Side-chain substitutions in a nanobody directed at a DUF6455 protein

The target was a DUF6455 domain-containing protein from Rhodobacterales, and the sequence used may represent a single domain of it. The binding site was almost entirely helical and combined nonpolar patches with polar and positively charged side chains. The binder was a nanobody (VHH). All structures and binding effects described here were computed, and none was measured.

Target sequence: MFKKTELHADLVNAMADKAGVDIGQEILSGHLGASALRGAVMLCTHCSHVGECQGHLRDGPQGVVPDYCLNKQMFETLKG

Starting nanobody sequence: QVQLVESGGGLVQAGGSLRLSCAASGSIDDVFEVGWYRQAPGKQRELVATILVFGIIEYADSVKGRFTISRDNAKNTVYLQMNSLKPEDTAVYYCRHILFEGSDEVDYWGQGTQVTVSS

Structure prediction before any mutation:
Amino acid sequence: MFKKTELHADLVNAMADKAGVDIGQEILSGHLGASALRGAVMLCTHCSHVGECQGHLRDGPQGVVPDYCLNKQMFETLKG
Amino acid sequence: QVQLVESGGGLVQAGGSLRLSCAASGSIDDVFEVGWYRQAPGKQRELVATILVFGIIEYADSVKGRFTISRDNAKNTVYLQMNSLKPEDTAVYYCRHILFEGSDEVDYWGQGTQVTVSS
Repeated sequence: MFKKTELHADLVNAMADKAGVDIGQEILSGHLGASALRGAVMLCTHCSHVGECQGHLRDGPQGVVPDYCLNKQMFETLKG
Repeated sequence: QVQLVESGGGLVQAGGSLRLSCAASGSIDDVFEVGWYRQAPGKQRELVATILVFGIIEYADSVKGRFTISRDNAKNTVYLQMNSLKPEDTAVYYCRHILFEGSDEVDYWGQGTQVTVSS
């Protein structure tokens, strides 16, 4: 058993931070549900752009979610 | 392939404390979520406490400040510390693990442990 959920959970959280979204706060406030968060992590495990994603998280512009991100719509919705 | 074994339930007087344990056997390296649920007679099973991804913890409003969920990853064990118990806490308590297996999430439930709080 490998730890895909840890890696992709970290990527989802880091991309949320990049987009200006505090996932912890969205869960606690009720704007994001636990099943939706699991779904976002699971969707991220199917992403073929992990290297590009990590580069964007390291060096990319603040507030921008790349078009290839499978969770882009979720982040845009949470931003308001 | 995963079995959950609950322990620590029993009879306790109101105001007392209990600590529930849920030991997981089998291969559980890739865990989405762990938690405790309870079901009183004639009622639906309800969330008590859960640890989500990133370590985010949620509690039912009725137990906030009295119950504490924790986990020991080295022992594959989840705990529920239950303080200031009330008769309304009487229920069968169930451990739940949600695992990522292959490309699916899979729910595992324990058989339940009875907690009875007498006045």

Residues were numbered sequentially along each chain, without an antibody numbering scheme. In the starting model, the nanobody's CDR1 loop lay against target Lys3, Lys4 and Thr5 and reached across to Arg38, Val41 and Met42. CDR2 covered target Ala9, Asn13, Ile23, Ile27, Ala34 and Leu37, while CDR3 met Lys4, Arg38, Met42 and Thr45. Target Arg38 formed salt bridges with binder Glu33 and Glu105, but also lay close to the like charge of binder Arg96. Each step altered the best design so far, termed the parent, and was compared with it.

The first step was Phe54→Trp in CDR2, where the phenyl ring rested against target Ala9, Asn13, Ile23 and Leu37. The substitution was predicted to be damaging and was not kept. The variant could not be placed reliably on the target, so its contacts were unknown. The larger indole ring may have exceeded the space between these residues.

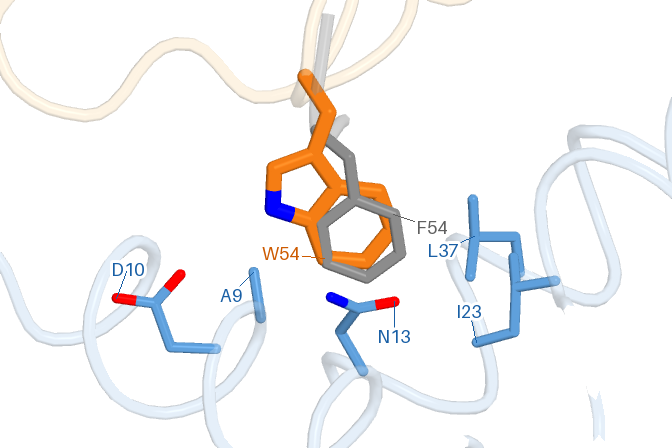
Phe54→Trp beside target Ala9, Asp10, Asn13, Ile23 and Leu37, with the old side chain in gray, the new one in orange and target residues in blue. In every panel, a dashed line is a polar contact in that particular model; the description keeps to bonds found in a majority of the models.

Leu52→Ile changed a CDR2 residue that contacted target Ala34. This too was predicted to be damaging, and the parent was retained. No dependable binding arrangement emerged. Because leucine and isoleucine have the same size and similar hydrophobicity, shape was the likely cause: isoleucine branches at the β-carbon, next to the backbone, and may fit less well there.

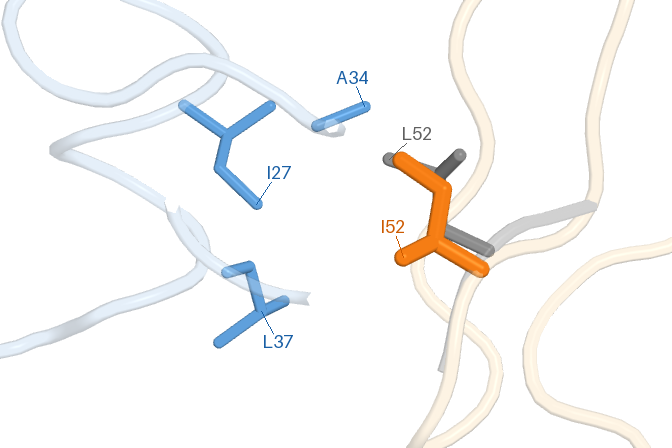
Leu52→Ile with target Ile27, Ala34 and Leu37.

Asp30→Met/Glu58→Gln/Asp104→Leu removed a negative charge from each CDR. Binder Asp30 had touched target Lys3 and Thr5 and hydrogen-bonded to Thr5 and to the backbone of Lys4 and Thr5. Binder Glu58 and Asp104 only grazed target Ile27 and Met42, respectively. The set was predicted to be tolerated, with no clear gain, and was not adopted. Met30 lay against target Thr5 and Glu6 without the hydrogen bonds, Gln58 made fuller contact with Ile27, and Leu104 remained peripheral. Either the lost bonds contributed little or the new contacts offset them.

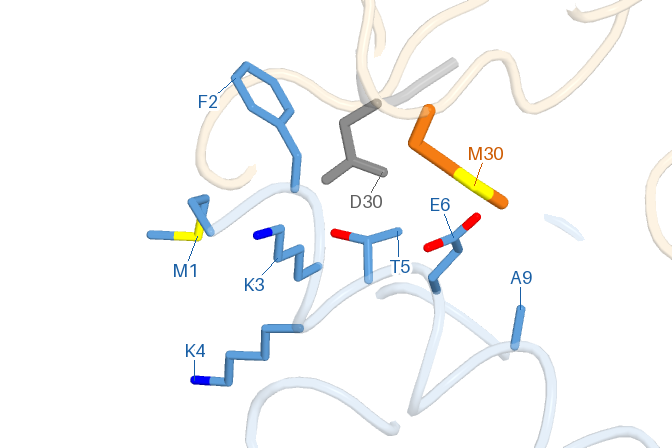
Asp30→Met with target Met1 through Glu6 and Ala9.

The next step combined Phe32→Gly/Leu52→Val/Ser103→Pro. In CDR1, Phe32 spanned target Thr5, Arg38, Val41 and Met42. Binder Leu52 met target Ala34, and Ser103 in CDR3 sat at the fringe of target Met42 and His46. Predicted to be damaging, the combination was discarded. Its position on the target was uncertain. Removing the ring, shortening the leucine and constraining CDR3 with proline were all plausible causes, which this step could not separate.

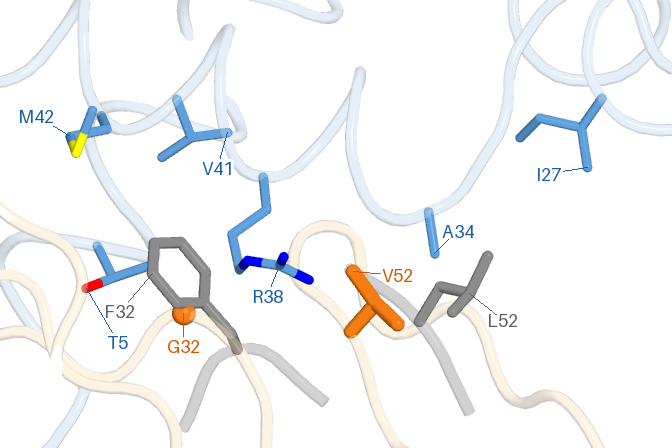
Phe32→Gly and Leu52→Val with target Thr5, Ile27, Ala34, Arg38, Val41 and Met42.

Leu52→Val was then made alone, at the CDR2 contact with target Ala34. It was predicted to be severely damaging and was rejected, again without a credible model of the complex. Valine alone could therefore account for the preceding loss, although why the triple variant suffered less was unclear. Valine and isoleucine are both β-branched, which suggested that the position depended on leucine's shape and reach as well as its nonpolar character.

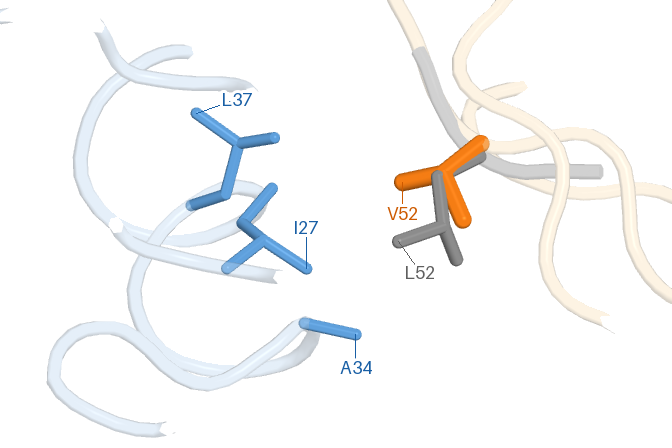
Leu52→Val with target Ile27, Ala34 and Leu37.

Asp29→Glu lengthened an acidic CDR1 side chain that had only marginal contact with target Lys3. The prediction was that it would be tolerated, leaving binding about unchanged, so the parent stood. Glu29 formed a hydrogen bond to Lys3 involving backbone, but no salt bridge appeared. An interaction at this edge of the site, probably open to water, seemed to add little.

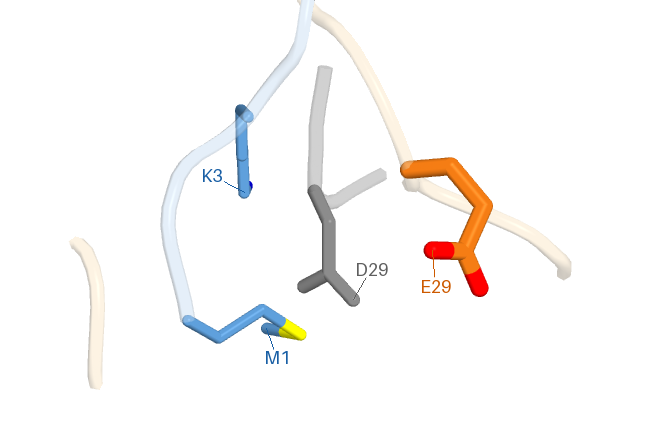
Asp29→Glu with target Met1 and Lys3.

Val31→Thr/Phe32→Leu/Phe54→Leu altered CDR1 and CDR2 together. Binder Val31 lightly brushed target Thr5, Phe32 covered target Thr5, Arg38, Val41 and Met42, and Phe54 covered target Ala9, Asn13, Ile23 and Leu37. The set was predicted to be advantageous and became the new parent. Thr31 stayed marginal, Leu32 kept the contacts with target Arg38 and Met42, and Leu54 kept those with Ala9, Asn13 and Ile23. Binder Asp29 moved against target Lys3, while Asp30 lost its close fit with Thr5 but still hydrogen-bonded to it. Additional contact did not explain the gain. Smaller nonpolar side chains may have let the loops sit more comfortably against the helices, but no single substitution could be credited.

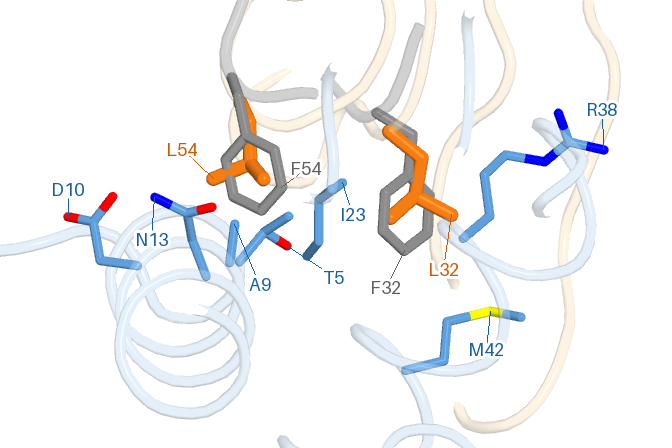
Phe54→Leu and Phe32→Leu with target Thr5, Ala9, Asp10, Asn13, Ile23, Arg38 and Met42.

Asp30→Glu/Leu54→Pro/Glu105→Met followed. In the parent, Asp30 hydrogen-bonded to target Thr5, Leu54 lay on target Ala9, Asn13 and Ile23, and Glu105 in CDR3 paired with target Arg38 while touching Met42. These substitutions were predicted to be damaging and were dropped. The nanobody shifted, bringing Pro54 onto target Phe2, Glu6 and Ala9, and Glu30 against Lys4. Met105 touched target Arg38 and Met42 but could not form a salt bridge. Binder Ile28 gained contact with target Met1, and Asp29 made backbone hydrogen bonds with Lys3 and Lys4. Meanwhile binder Leu32, Leu52 and Phe100 lost target Met42, Ile27 and Thr45, respectively. Contacts at the target's N-terminus apparently failed to replace the ion pair and the packing across the site.

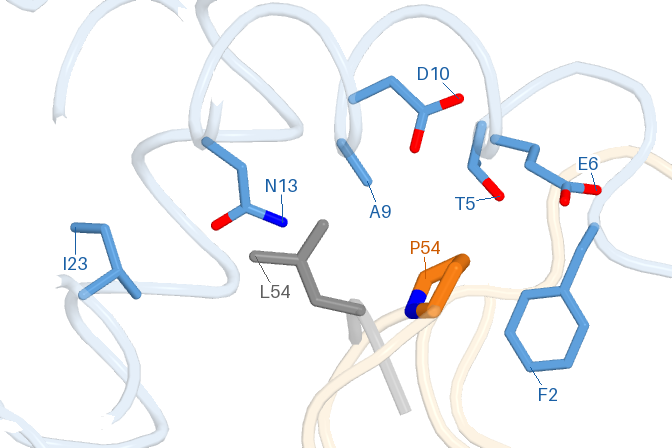
Leu54→Pro with target Phe2, Thr5, Glu6, Ala9, Asp10, Asn13 and Ile23.

Phe100→Thr replaced a CDR3 ring that lay over target Met42 and Thr45. It was predicted to be tolerated, without benefit, and was not carried forward. Thr100 preserved the contact with Met42 but no longer reached Thr45. The phenyl ring's nonpolar contact with that threonine was thus probably worth little.

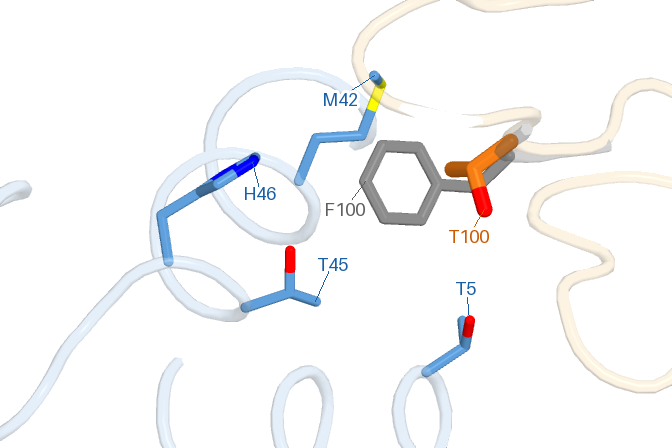
Phe100→Thr with target Thr5, Met42, Thr45 and His46.

Asp104→Tyr was made in the same loop, where the aspartate scarcely reached target Met42. Binding was predicted to be essentially unaffected, and the parent was kept. Tyr104 was just as peripheral, as leucine had been earlier. The position seemed too far from the target for added bulk to be useful.

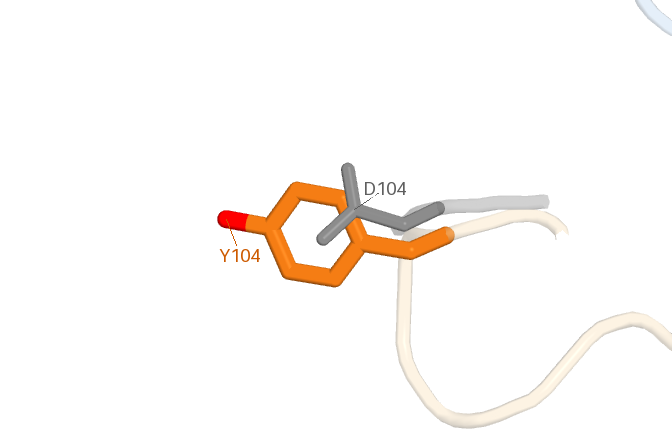
Asp104→Tyr, with no target residue near enough to be drawn.

Leu32→Tyr put an aromatic ring at the CDR1 position that contacted target Arg38 and Met42. This step was predicted to be severely damaging and was not retained. The variant had no well-defined placement on the target. Since phenylalanine had been accommodated in the starting design, a ring alone was an unlikely explanation. The hydroxyl may have added too much length or been buried without a hydrogen-bond partner.

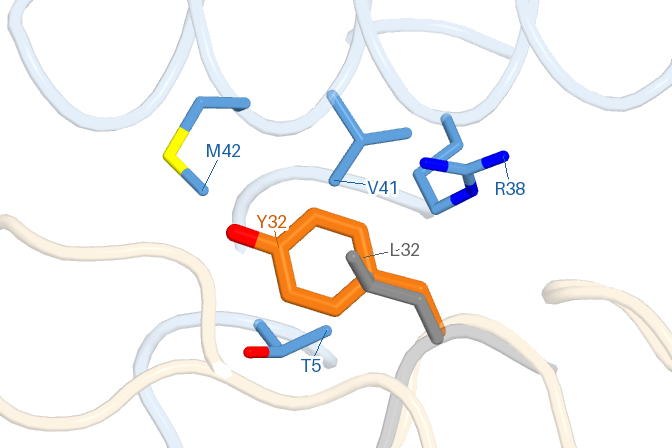
Leu32→Tyr with target Thr5, Arg38, Val41 and Met42.

Phe100→Tyr added a hydroxyl to the CDR3 ring resting on target Met42 and Thr45. The substitution was predicted to be advantageous, and the variant became the parent. Tyr100 kept both contacts, reached target Lys4 and formed a hydrogen bond with Thr45. Binder Asp30 also regained its close fit with target Thr5. The likely benefit came from carrying a polar group far enough to pair with Thr45, which phenylalanine lacked the chemistry to do and threonine lacked the length to do.

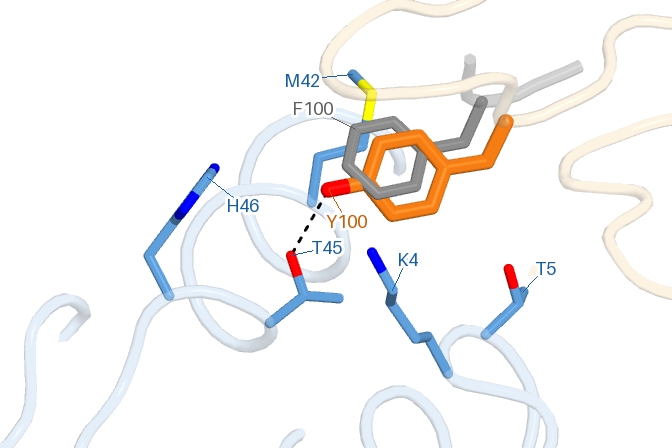
Phe100→Tyr with target Lys4, Thr5, Met42, Thr45 and His46.

Leu32→Met exchanged the branched CDR1 side chain against target Arg38 and Met42 for a linear one. A severely damaging effect was predicted, so leucine stayed. No trustworthy complex was available to show the cause. Methionine is nonpolar but more flexible than leucine or phenylalanine, and together with the tyrosine result this suggested a need for a well-defined nonpolar shape of limited length.

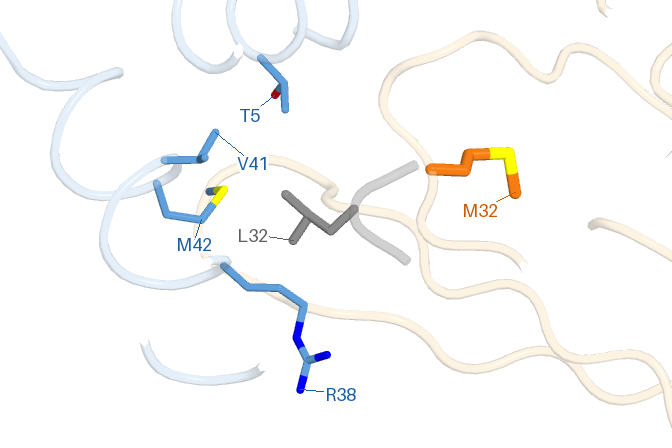
Leu32→Met with target Thr5, Arg38, Val41 and Met42.

In Thr31→Tyr/Glu33→Trp/Tyr100→Leu, the replaced threonine had little contact with target Thr5. Binder Glu33 lay against target Arg38 and formed a salt bridge with it, and Tyr100 touched target Lys4, Met42 and Thr45, hydrogen-bonding to the last. The combination was predicted to be severely damaging and was set aside. Its binding mode could not be established. It removed the groups responsible for an ion pair and a hydrogen bond while adding large rings to CDR1, and any of these changes could have contributed.

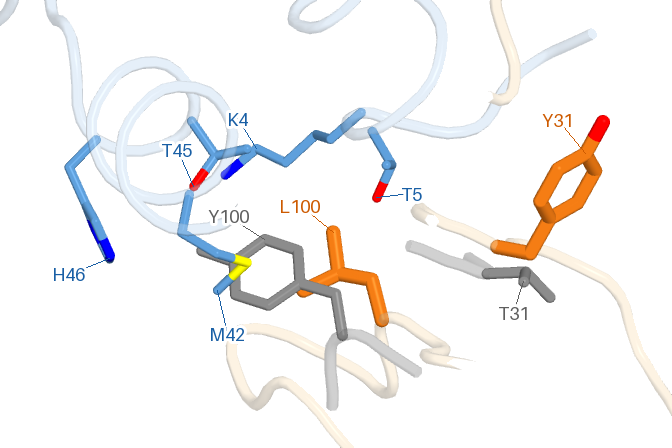
Tyr100→Leu and Thr31→Tyr with target Lys4, Thr5, Met42, Thr45 and His46.

Val53→Leu extended a CDR2 side chain that touched target Leu37 and Val41. This was predicted to be advantageous and was carried into a new parent. Leu53 held both contacts and also reached target Arg38. The longer side chain probably filled more of the nonpolar surface along this helix, including the hydrocarbon stem of the arginine.

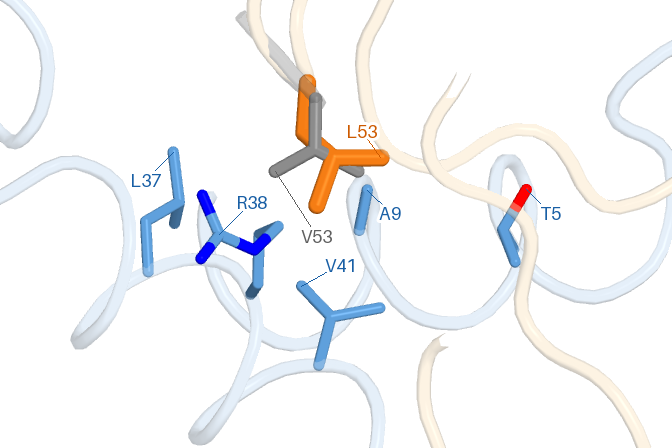
Val53→Leu with target Thr5, Ala9, Leu37, Arg38 and Val41.

Ile98→Gln introduced a polar amide into CDR3, where isoleucine lay against target Arg38. The step was predicted to be severely damaging and was rejected. Gln98 maintained the contact and even gained a hydrogen bond to Arg38. In CDR1, Asp30 lost its hydrogen bonds to the backbone of target Lys4 and Thr5 and its close fit with Thr5. Binder Asp29 and Asp30 instead lay against Lys4, with Asp29 bonding to it backbone to backbone. Arg38 already had acidic partners, so nonpolar cover from isoleucine was plausibly more valuable than another polar interaction.

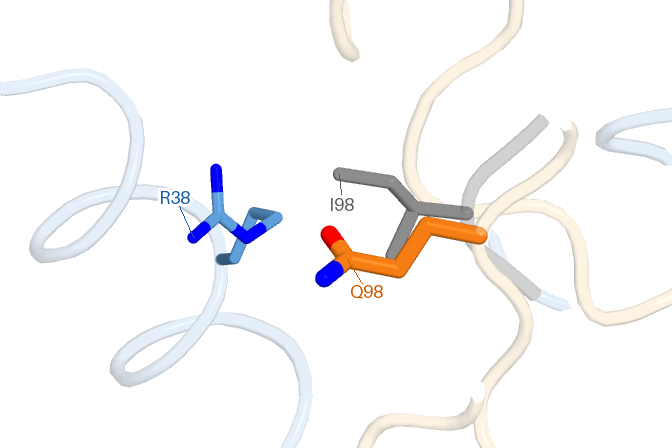
Ile98→Gln with target Arg38.

Thr31→Tyr/Leu52→Arg/Ser103→Leu involved all the CDRs. Binder Thr31 and Ser103 only skimmed target Thr5 and His46, respectively, whereas Leu52 was seated on target Ile27 and Ala34. The predicted effect was severely damaging, and the parent was unchanged. The variant could not be positioned with any certainty. A charged arginine on a nonpolar patch was a likely cause, given the earlier sensitivity of position 52. However, Tyr31 had also been part of another severely damaging set, and none of these substitutions was tested alone.

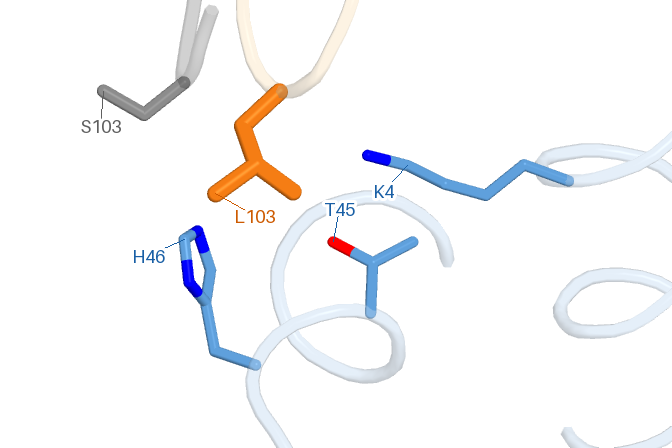
Ser103→Leu with target Lys4, Thr45 and His46, the variant being superimposed on the parent's binding position.

Asp30→Asn neutralized the CDR1 residue that touched target Thr5 and hydrogen-bonded to the backbone of Lys4 and Thr5. It was predicted to be tolerated but offered no advantage, and aspartate was kept. Asn30 made only faint contact with those residues, and binder Tyr100 lost its contacts with target Lys4 and Thr45, including the hydrogen bond. In exchange, binder Asp29 lay against target Lys4 and formed a backbone hydrogen bond with it, and Leu53 reached target Phe2. These gains may have balanced the losses, suggesting that this end of the site allowed more than one arrangement.

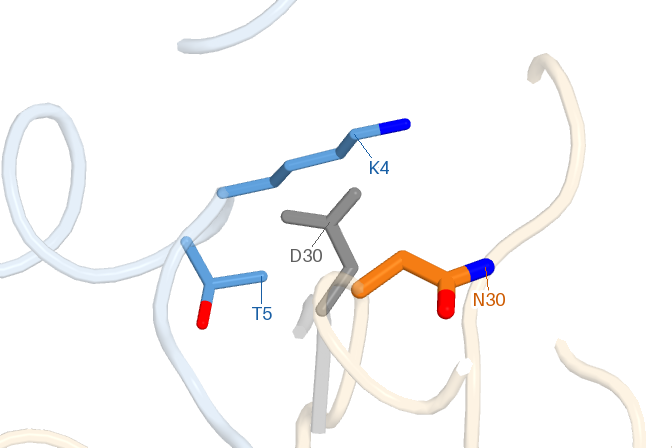
Asp30→Asn with target Lys4 and Thr5.

The best design overall carried Val31→Thr/Phe32→Leu/Val53→Leu/Phe54→Leu/Phe100→Tyr. It was predicted to bind far better than the starting nanobody, although its modelled interface was only moderately certain.

Final nanobody sequence: QVQLVESGGGLVQAGGSLRLSCAASGSIDDTLEVGWYRQAPGKQRELVATILLLGIIEYADSVKGRFTISRDNAKNTVYLQMNSLKPEDTAVYYCRHILYEGSDEVDYWGQGTQVTVSS

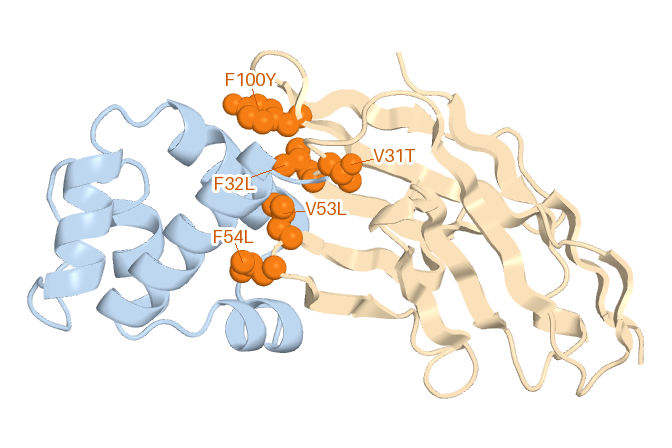
The whole final complex, with the target in pale blue, the nanobody in pale orange and side chains that differ from the start as orange spheres.

Taken together, the predictions favored a binder that surrounded target Arg38 with both charge and nonpolar cover. Binder Glu33 and Glu105 supplied the salt bridges, although neither was replaced alone, and Leu32, Leu53 and Ile98 lay against the arginine. CDR2 was best served by medium-sized aliphatic side chains: Leu52 on target Ile27 and Ala34, Leu53 on Leu37 and Val41, and Leu54 on Ala9, Asn13 and Ile23, with the unvaried Ile56 also on Ile27. The support for leucine at binder positions 32 and 54 came from a combined step. Position 100 favored tyrosine, which covered target Met42 and could hydrogen-bond to Thr45. Positions 29, 30 and 104 were more permissive, with no predicted gain from the substitutions tried.

The predictions argued against β-branched residues at binder position 52, tryptophan at 54, tyrosine or methionine at 32, and polar glutamine at 98. They also disfavored the combinations that removed an acidic partner of target Arg38. Overall, they favored closely fitting nonpolar side chains over greater bulk, and an added hydrogen bond only where it preserved the surrounding packing.